Biochemist: The target is an FCD domain-containing protein: MTADLRRSLLELHRLLLDHQRRQVERISGRMSAAELLQAATEDLRFSWITELFGPIAALDAAHHDGDEAAAERATEQLRALLLEPDPEGGFGRRYLQVLQEEPAVVLVHRDVTAALR

The starting binder is a nanobody: AVQLQASGGGFVQPGGSLRLSCAASGFLPSIFYMGWFRQAPGKEREFVSAIFLLDGSAYYADSVKGRFTISRDNSKNTVYLQMNSLRAEDTATYYCAAKSARTRNGPRPKDYWGQGTQVTVSS

A model of the two together, with the target as the first chain:
Amino acid sequence: MTADLRRSLLELHRLLLDHQRRQVERISGRMSAAELLQAATEDLRFSWITELFGPIAALDAAHHDGDEAAAERATEQLRALLLEPDPEGGFGRRYLQVLQEEPAVVLVHRDVTAALR
Amino acid sequence: AVQLQASGGGFVQPGGSLRLSCAASGFLPSIFYMGWFRQAPGKEREFVSAIFLLDGSAYYADSVKGRFTISRDNSKNTVYLQMNSLRAEDTATYYCAAKSARTRNGPRPKDYWGQGTQVTVSS
């Protein structure tokens, strides 16, 4: 995984968490830092973002271990999620909606997809 | 299993500084964050700070913002809590904690706790 891809993936994940935090806070009121950490790990409203976290973490681990086959599998998972998001899938539906609403996410999406090709 | 070893506690005067360390052993690929909680006698355990292991984002309880800094080493298996401008109310047992993320079709997120390290701020 190149340094540019890693940076862009991490930035994308952070932006999605921030977006979801803002959506929840509009309905339920401000979240403390502790509440955010609990929600990001356990709350179903954040679980669609965990679908992106998983392959990023797997790619990072595969790179650390020198496991090329695992790296390729994680990369293909990222391509499937990000290059052609499924509009009816758990991640893809929400991701495509965020791309319509968040210019910052669109910019990072372009960086990530260029690096994944 | 993940095991956490906290160290660095001690006695310090108000206004002083301490640095806590938490070393993790065991396999950590699913750990979402590591952080610190504290518990004073007669009080409930409270969140202090955490850092996301993937991207290094740091989070703080309001009571410690600006005074405490959490960081991690390059190997991502040790986190530190730099505690500056310490006050009497910071006196507590500090616990290192780690938490895994919920994965699709995976087990529930797990909490891992280390042994506490005592921080005492007293004149």

Where do they meet?

Structural biologist: All structures and outcomes here are computed, not measured. Numbering runs sequentially along each chain, without an antibody scheme.

The nanobody sits on a helical surface. Its Y33, F47, A50, F52 and Y59 gather around the target's L37, while its F32 and L54 reach a largely hydrophobic patch around the target's F53. In CDR3, K99 forms a salt bridge with the target's E42, and R102 hydrogen-bonds to the target's T41, backbone to backbone.

Biochemist: Where does the A101P mutant land relative to the starting design, our first incumbent?

Structural biologist: Far below it, by prediction. A101 in CDR3 only grazes the target's T41, yet with proline there the complex cannot be modelled reliably. Proline restricts the backbone, which may not suit the loop in this sequence.

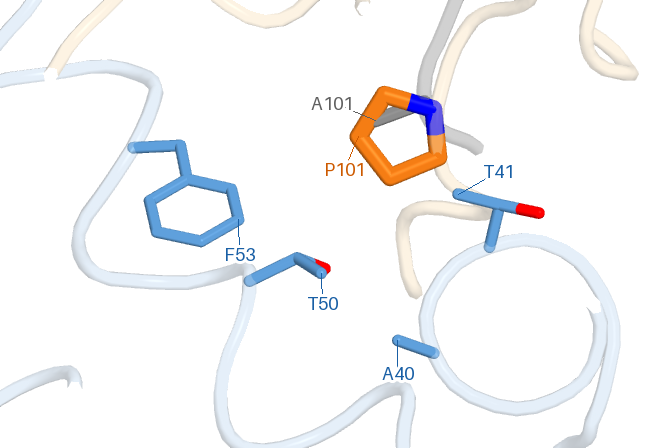
A101P is shown with the old side chain gray, the new one orange, and target residues A40, T41, T50 and F53 blue. Throughout, dashed lines are the polar contacts of just the one model drawn; the text follows the consensus of the predictions, so the two can differ.

Biochemist: Would G106T bind the target more weakly than the incumbent, or more strongly?

Structural biologist: Probably neither; the predictions are roughly equal. Neither glycine nor threonine at this CDR3 position keeps contact with the target, and G106 stays.

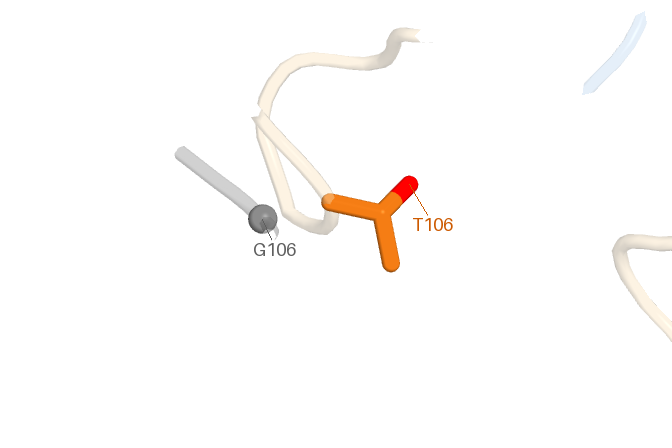
G106T is shown with no target residue near enough to draw.

Biochemist: Does A50P enhance binding?

Structural biologist: No, it greatly reduces predicted binding. A50 in CDR2 rests against the target's L37, and the mutant has no dependable placement. Proline lacks a backbone amide hydrogen, so it may disturb the strand supporting this surface.

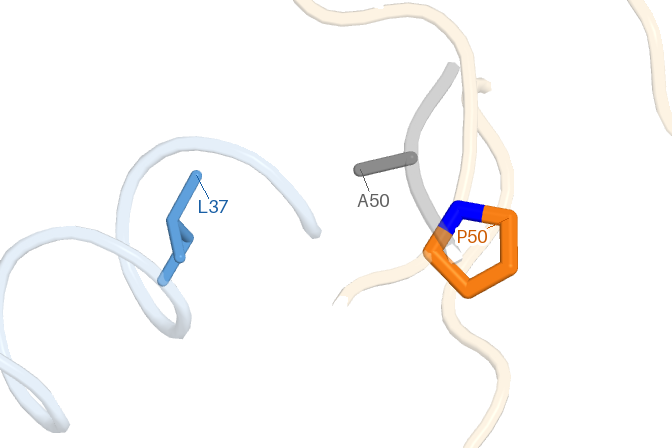
A50P appears beside the target's L37.

Biochemist: Where does K99S+R102T land?

Structural biologist: Far below the incumbent, with no convincing modelled complex. The binder's K99 lies against the target's T41 and pairs with its E42, while the binder's R102 supplies the backbone hydrogen bond. Removing both positive charges near an acidic residue may hurt, but neither mutation can be blamed individually.

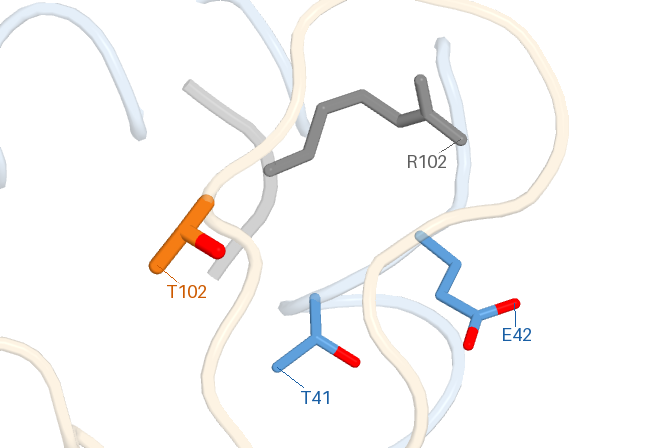
R102T appears with the target's T41 and E42, the mutant overlaid on the earlier design's pose.

Biochemist: Would N105E bind more weakly, or more strongly?

Structural biologist: About equally, the predictions say. This CDR3 position has no lasting target contact as asparagine or glutamate, so the added charge seems to find no partner. The incumbent stands.

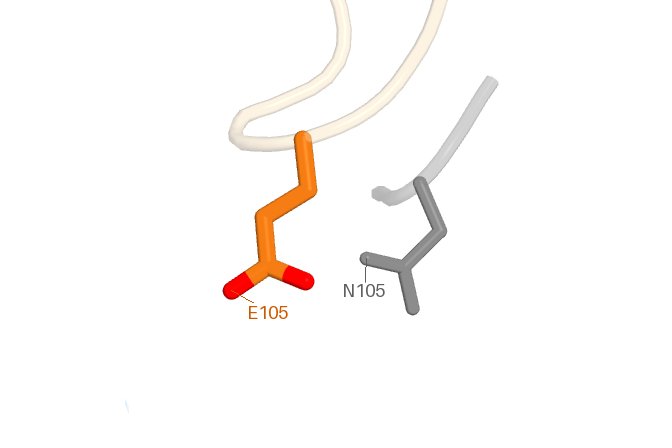
N105E is shown with the old binder overlaid on the new pose and no target residue in drawing range.

Biochemist: Does S100E enhance binding?

Structural biologist: Yes, it enhances predicted binding, and this mutant becomes the incumbent. Serine and glutamate at this CDR3 position both merely brush the target's T41, so the contacts don't explain the gain. An effect on loop shape is conceivable.

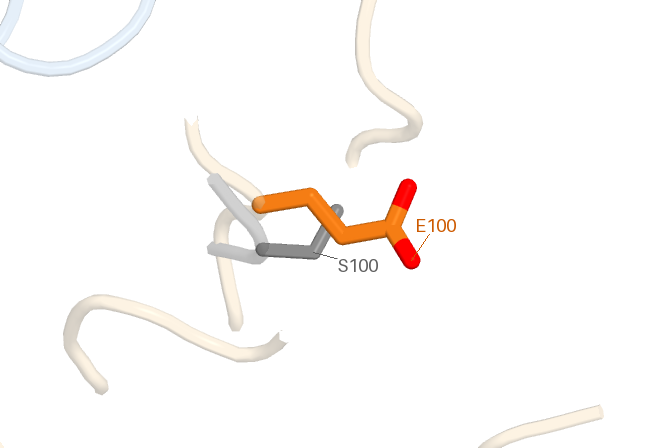
S100E is shown without target residues, none being close enough.

Biochemist: Where does Y33F land relative to that new incumbent?

Structural biologist: Below it, as computed. Either ring at this CDR1 position sits against the target's L37 and T41, and the binder's A101 even gains contact with the target's F53. Phenylalanine lacks only the hydroxyl, which suggests that group is useful, though no specific contact shows why.

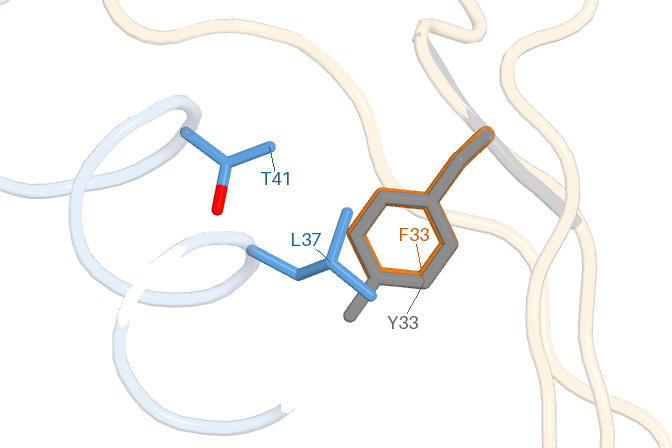
Y33F appears with the target's L37 and T41.

Biochemist: Would A101P+P109A bind more weakly, or more strongly?

Structural biologist: More strongly, by prediction, and both mutations join S100E in the incumbent. In CDR3, A101 and P109 only skim the surface, whereas P101 settles against the target's T41, T50 and F53, and A109 against its E42. Elsewhere, the binder's F52 shifts from the target's L37 to F53, and the binder's R102 loses a hydrogen bond to the target's E42 backbone.

Moving the proline may reshape the loop for closer packing. A101P alone fares badly in the starting design, so context matters, but P109A, S100E or both could make the difference.

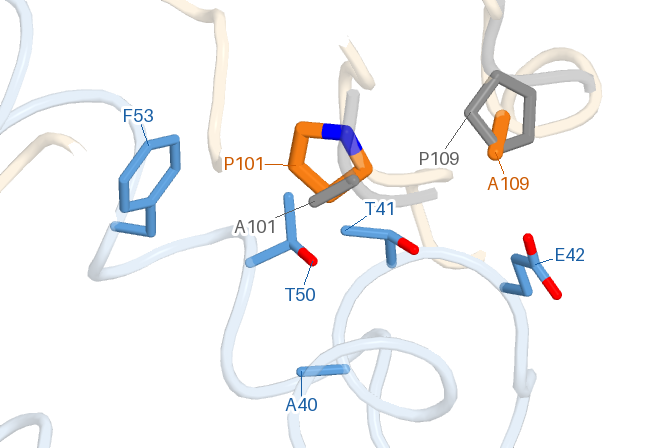
A101P+P109A appears with the target's A40, T41, E42, T50 and F53.

Biochemist: Does E100Y enhance binding?

Structural biologist: No, predicted binding drops sharply. Tyrosine, like glutamate, hardly reaches the target's T41, but the binder's F32, F47 and P101 lose their respective contacts with the target's L37, Q38 and T41. The effect seems indirect, perhaps from a bulky ring unsettling CDR3.

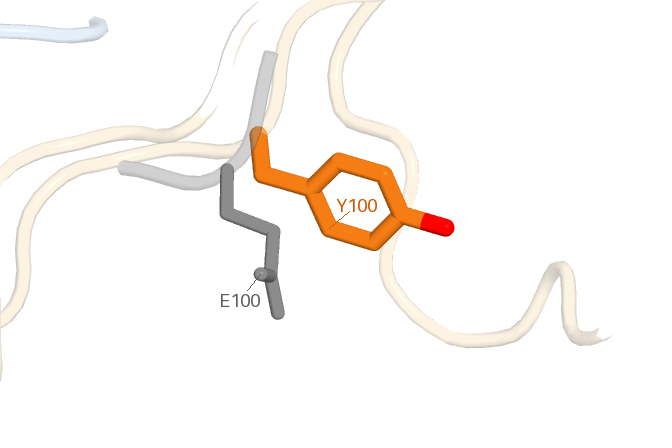
E100Y is shown with no target residue close enough to include.

Biochemist: Where does D55W land?

Structural biologist: Far below the incumbent in the predictions. D55 in CDR2 just grazes the target's L10, while tryptophan spreads across its L10, H13, R14 and L17. Meanwhile, the binder's F32, F47 and F52 lose their respective contacts with the target's L37, Q38 and F53. The large ring may gain local contact at the expense of the overall fit.

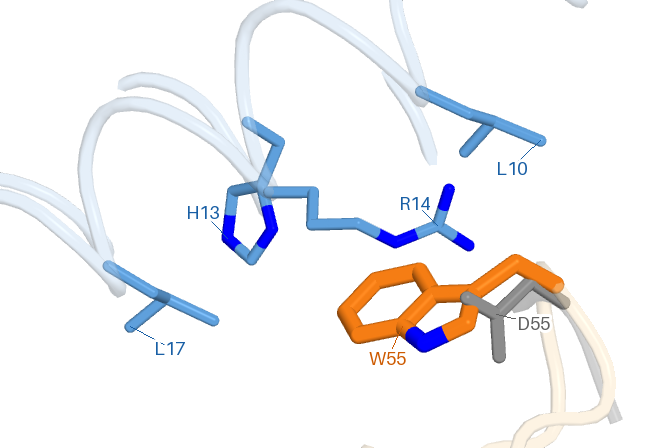
D55W appears with the target's L10, H13, R14 and L17.

Biochemist: Would R102P bind more weakly, or more strongly?

Structural biologist: Much more weakly, by prediction, with no trustworthy arrangement of the complex. In the incumbent, R102 lies along the target's E42 and L44 and makes backbone hydrogen bonds with its T41 and T50. Proline removes the long side chain and cannot donate a backbone hydrogen bond, and either loss could undo this attachment.

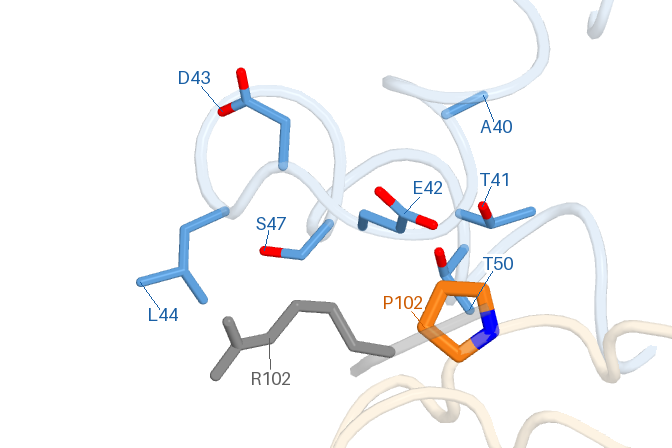
R102P is overlaid on the earlier design's pose, with target residues including T41, E42, L44 and T50.

Biochemist: Does Y33F enhance binding now that CDR3 has changed?

Structural biologist: No, it again reduces predicted binding. The ring still meets the target's L37 and T41, while the salt bridge to the target's E42 passes from the binder's K99 to its R108. Seeing a loss in both backgrounds strengthens the case for the hydroxyl.

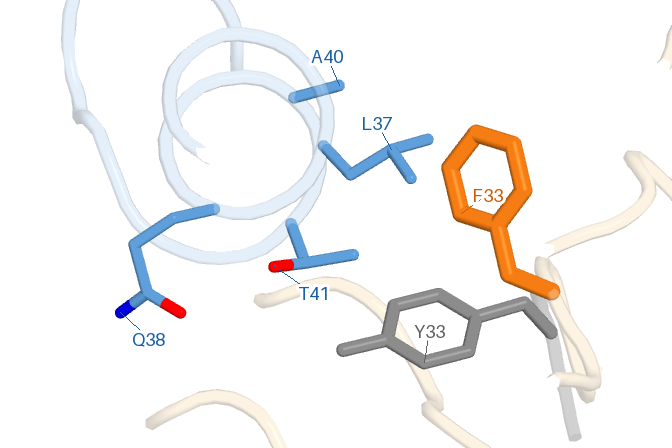
Y33F appears with the target's L37, Q38, A40 and T41.

Biochemist: Where does P29V land?

Structural biologist: Below the incumbent, as modelled. P29 in CDR1 rests on the target's A61, whereas valine meets its A57, a helical turn away. The binder's F32 and F47 also slip off the target's L37 and Q38, respectively. Proline's rigidity may help position this loop.

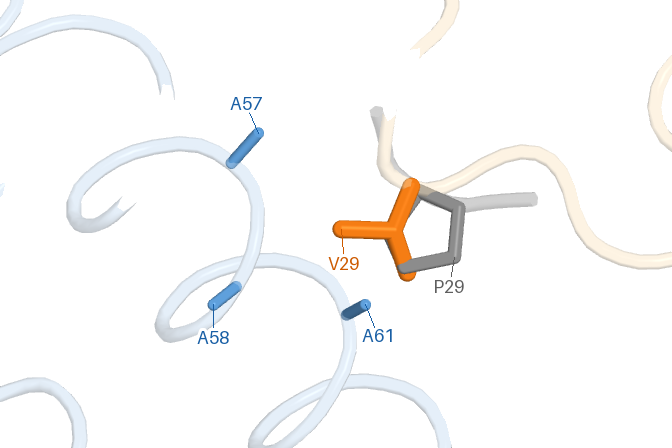
P29V appears with the target's A57, A58 and A61.

Biochemist: Would S30N bind more weakly, or more strongly?

Structural biologist: It is expected to bind far more weakly. Both side chains at this CDR1 position only brush the target's F53. The binder's K99 loses its salt bridge to the target's E42, and some packing on the target's L37 and Q38 goes too, but nothing local explains so large a drop.

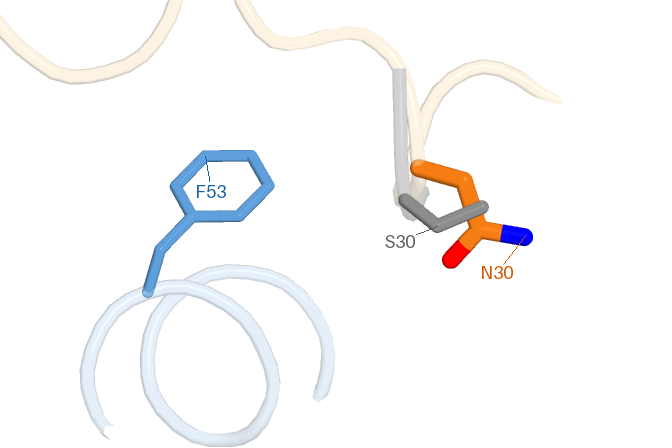
S30N appears beside the target's F53.

Biochemist: Does F52I enhance binding?

Structural biologist: Yes, predicted binding improves, making this the incumbent. F52 in CDR2 lies against the target's H13 and F53, while isoleucine meets its L37 instead. The binder's Y59 gains contact with the target's L36, and the binder's K99 adds a hydrogen bond to the target's Q38. A smaller, branched hydrophobic residue may let its neighbours seat better on that helix.

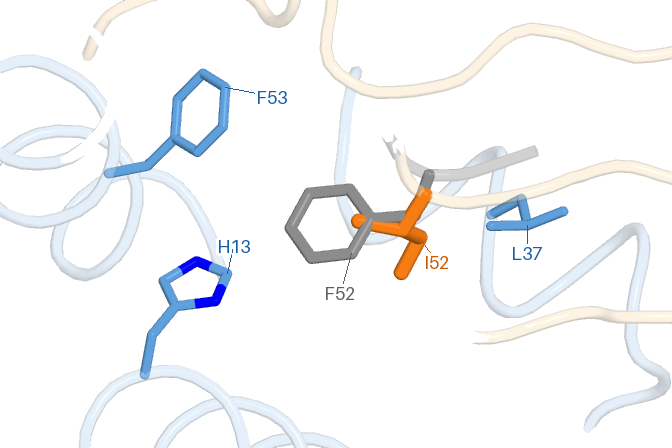
F52I appears with the target's H13, L37 and F53.

Biochemist: Where does A109L land against the incumbent carrying I52?

Structural biologist: Far below it, by prediction. The binder's A109 fits against the target's T41 and E42, but leucine scarcely reaches T41. The binder's K99 also loses its hydrogen bond to the target's Q38, and the binder's P101 comes off T41. Leucine is probably too bulky for the loop to lie close.

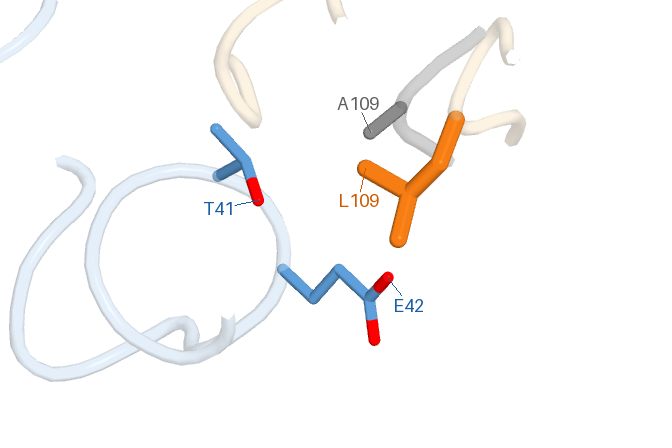
A109L appears with the target's T41 and E42.

Biochemist: Would Y59R bind more weakly, or more strongly?

Structural biologist: More weakly, the predictions suggest. Y59 in CDR2 covers the target's A33, L36 and L37, and arginine keeps only L37. The binder's K99 also parts from the target's E42. A charged side chain likely suits this nonpolar patch poorly.

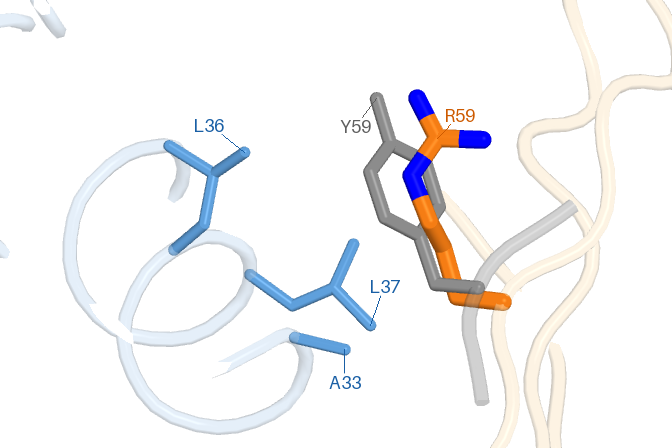
Y59R appears with the target's A33, L36 and L37.

Biochemist: Does Y59L enhance binding?

Structural biologist: No, predicted binding is essentially unaltered, so Y59 stays. Leucine gives up the target's L36 but keeps its A33 and L37. Set beside the arginine result, this suggests that hydrophobic character matters more here than an aromatic ring.

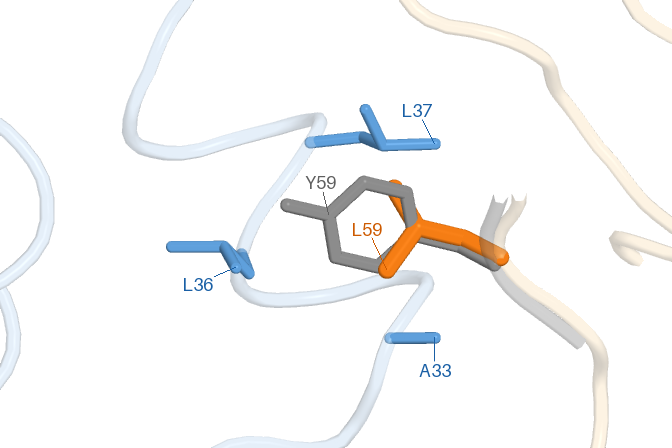
Y59L is shown beside the target's A33, L36 and L37.

Biochemist: Where does S30R land?

Structural biologist: On par with the incumbent, as computed, so S30 stays. Arginine, like serine, only skims the target's F53. The binder's K99 loses its salt bridge to the target's E42 at no evident cost, which cautions against blaming that loss, or size alone, for the S30N result.

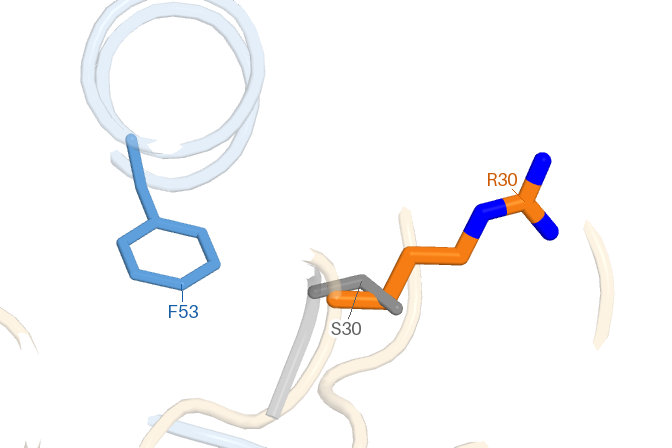
S30R appears beside the target's F53.

Biochemist: Which design is best overall?

Structural biologist: The one carrying F52I+S100E+A101P+P109A. It is predicted to bind far better than the starting design, and its interface is modelled with confidence.

Its sequence is: AVQLQASGGGFVQPGGSLRLSCAASGFLPSIFYMGWFRQAPGKEREFVSAIILLDGSAYYADSVKGRFTISRDNSKNTVYLQMNSLRAEDTATYYCAAKEPRTRNGPRAKDYWGQGTQVTVSS

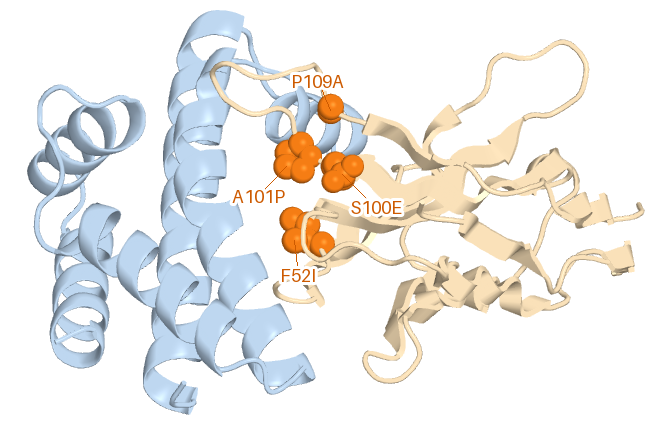
The whole final complex shows the target in pale blue, the binder in pale orange, and side chains that differ from the start as orange spheres.

Biochemist: So what does this target want from a binder?

Structural biologist: The predictions favor hydrophobic cover for the target's L37, supplied by the binder's Y33, F47, I52 and Y59. Tyrosine is preferred to phenylalanine at 33 and isoleucine to phenylalanine at 52, while 59 accepts tyrosine or leucine. The binder's F32 and L54 cover the patch around the target's F53, though they, like its F47, go untested by mutation.

Around the target's T41 and E42, the predictions favor a close-fitting CDR3, with K99 offering polar contacts, R102 a backbone hydrogen bond, and P101 together with A109 compact packing. Glutamate at binder position 100 and proline at 29 are also preferred, possibly for loop shape.

They disfavor proline at binder positions 50 and 102, removing K99 and R102 together, arginine at 59 and asparagine at 30. Added bulk fares poorly as tryptophan at 55, tyrosine at 100 or leucine at 109, even when, as with the tryptophan, the new side chain touches more of the target.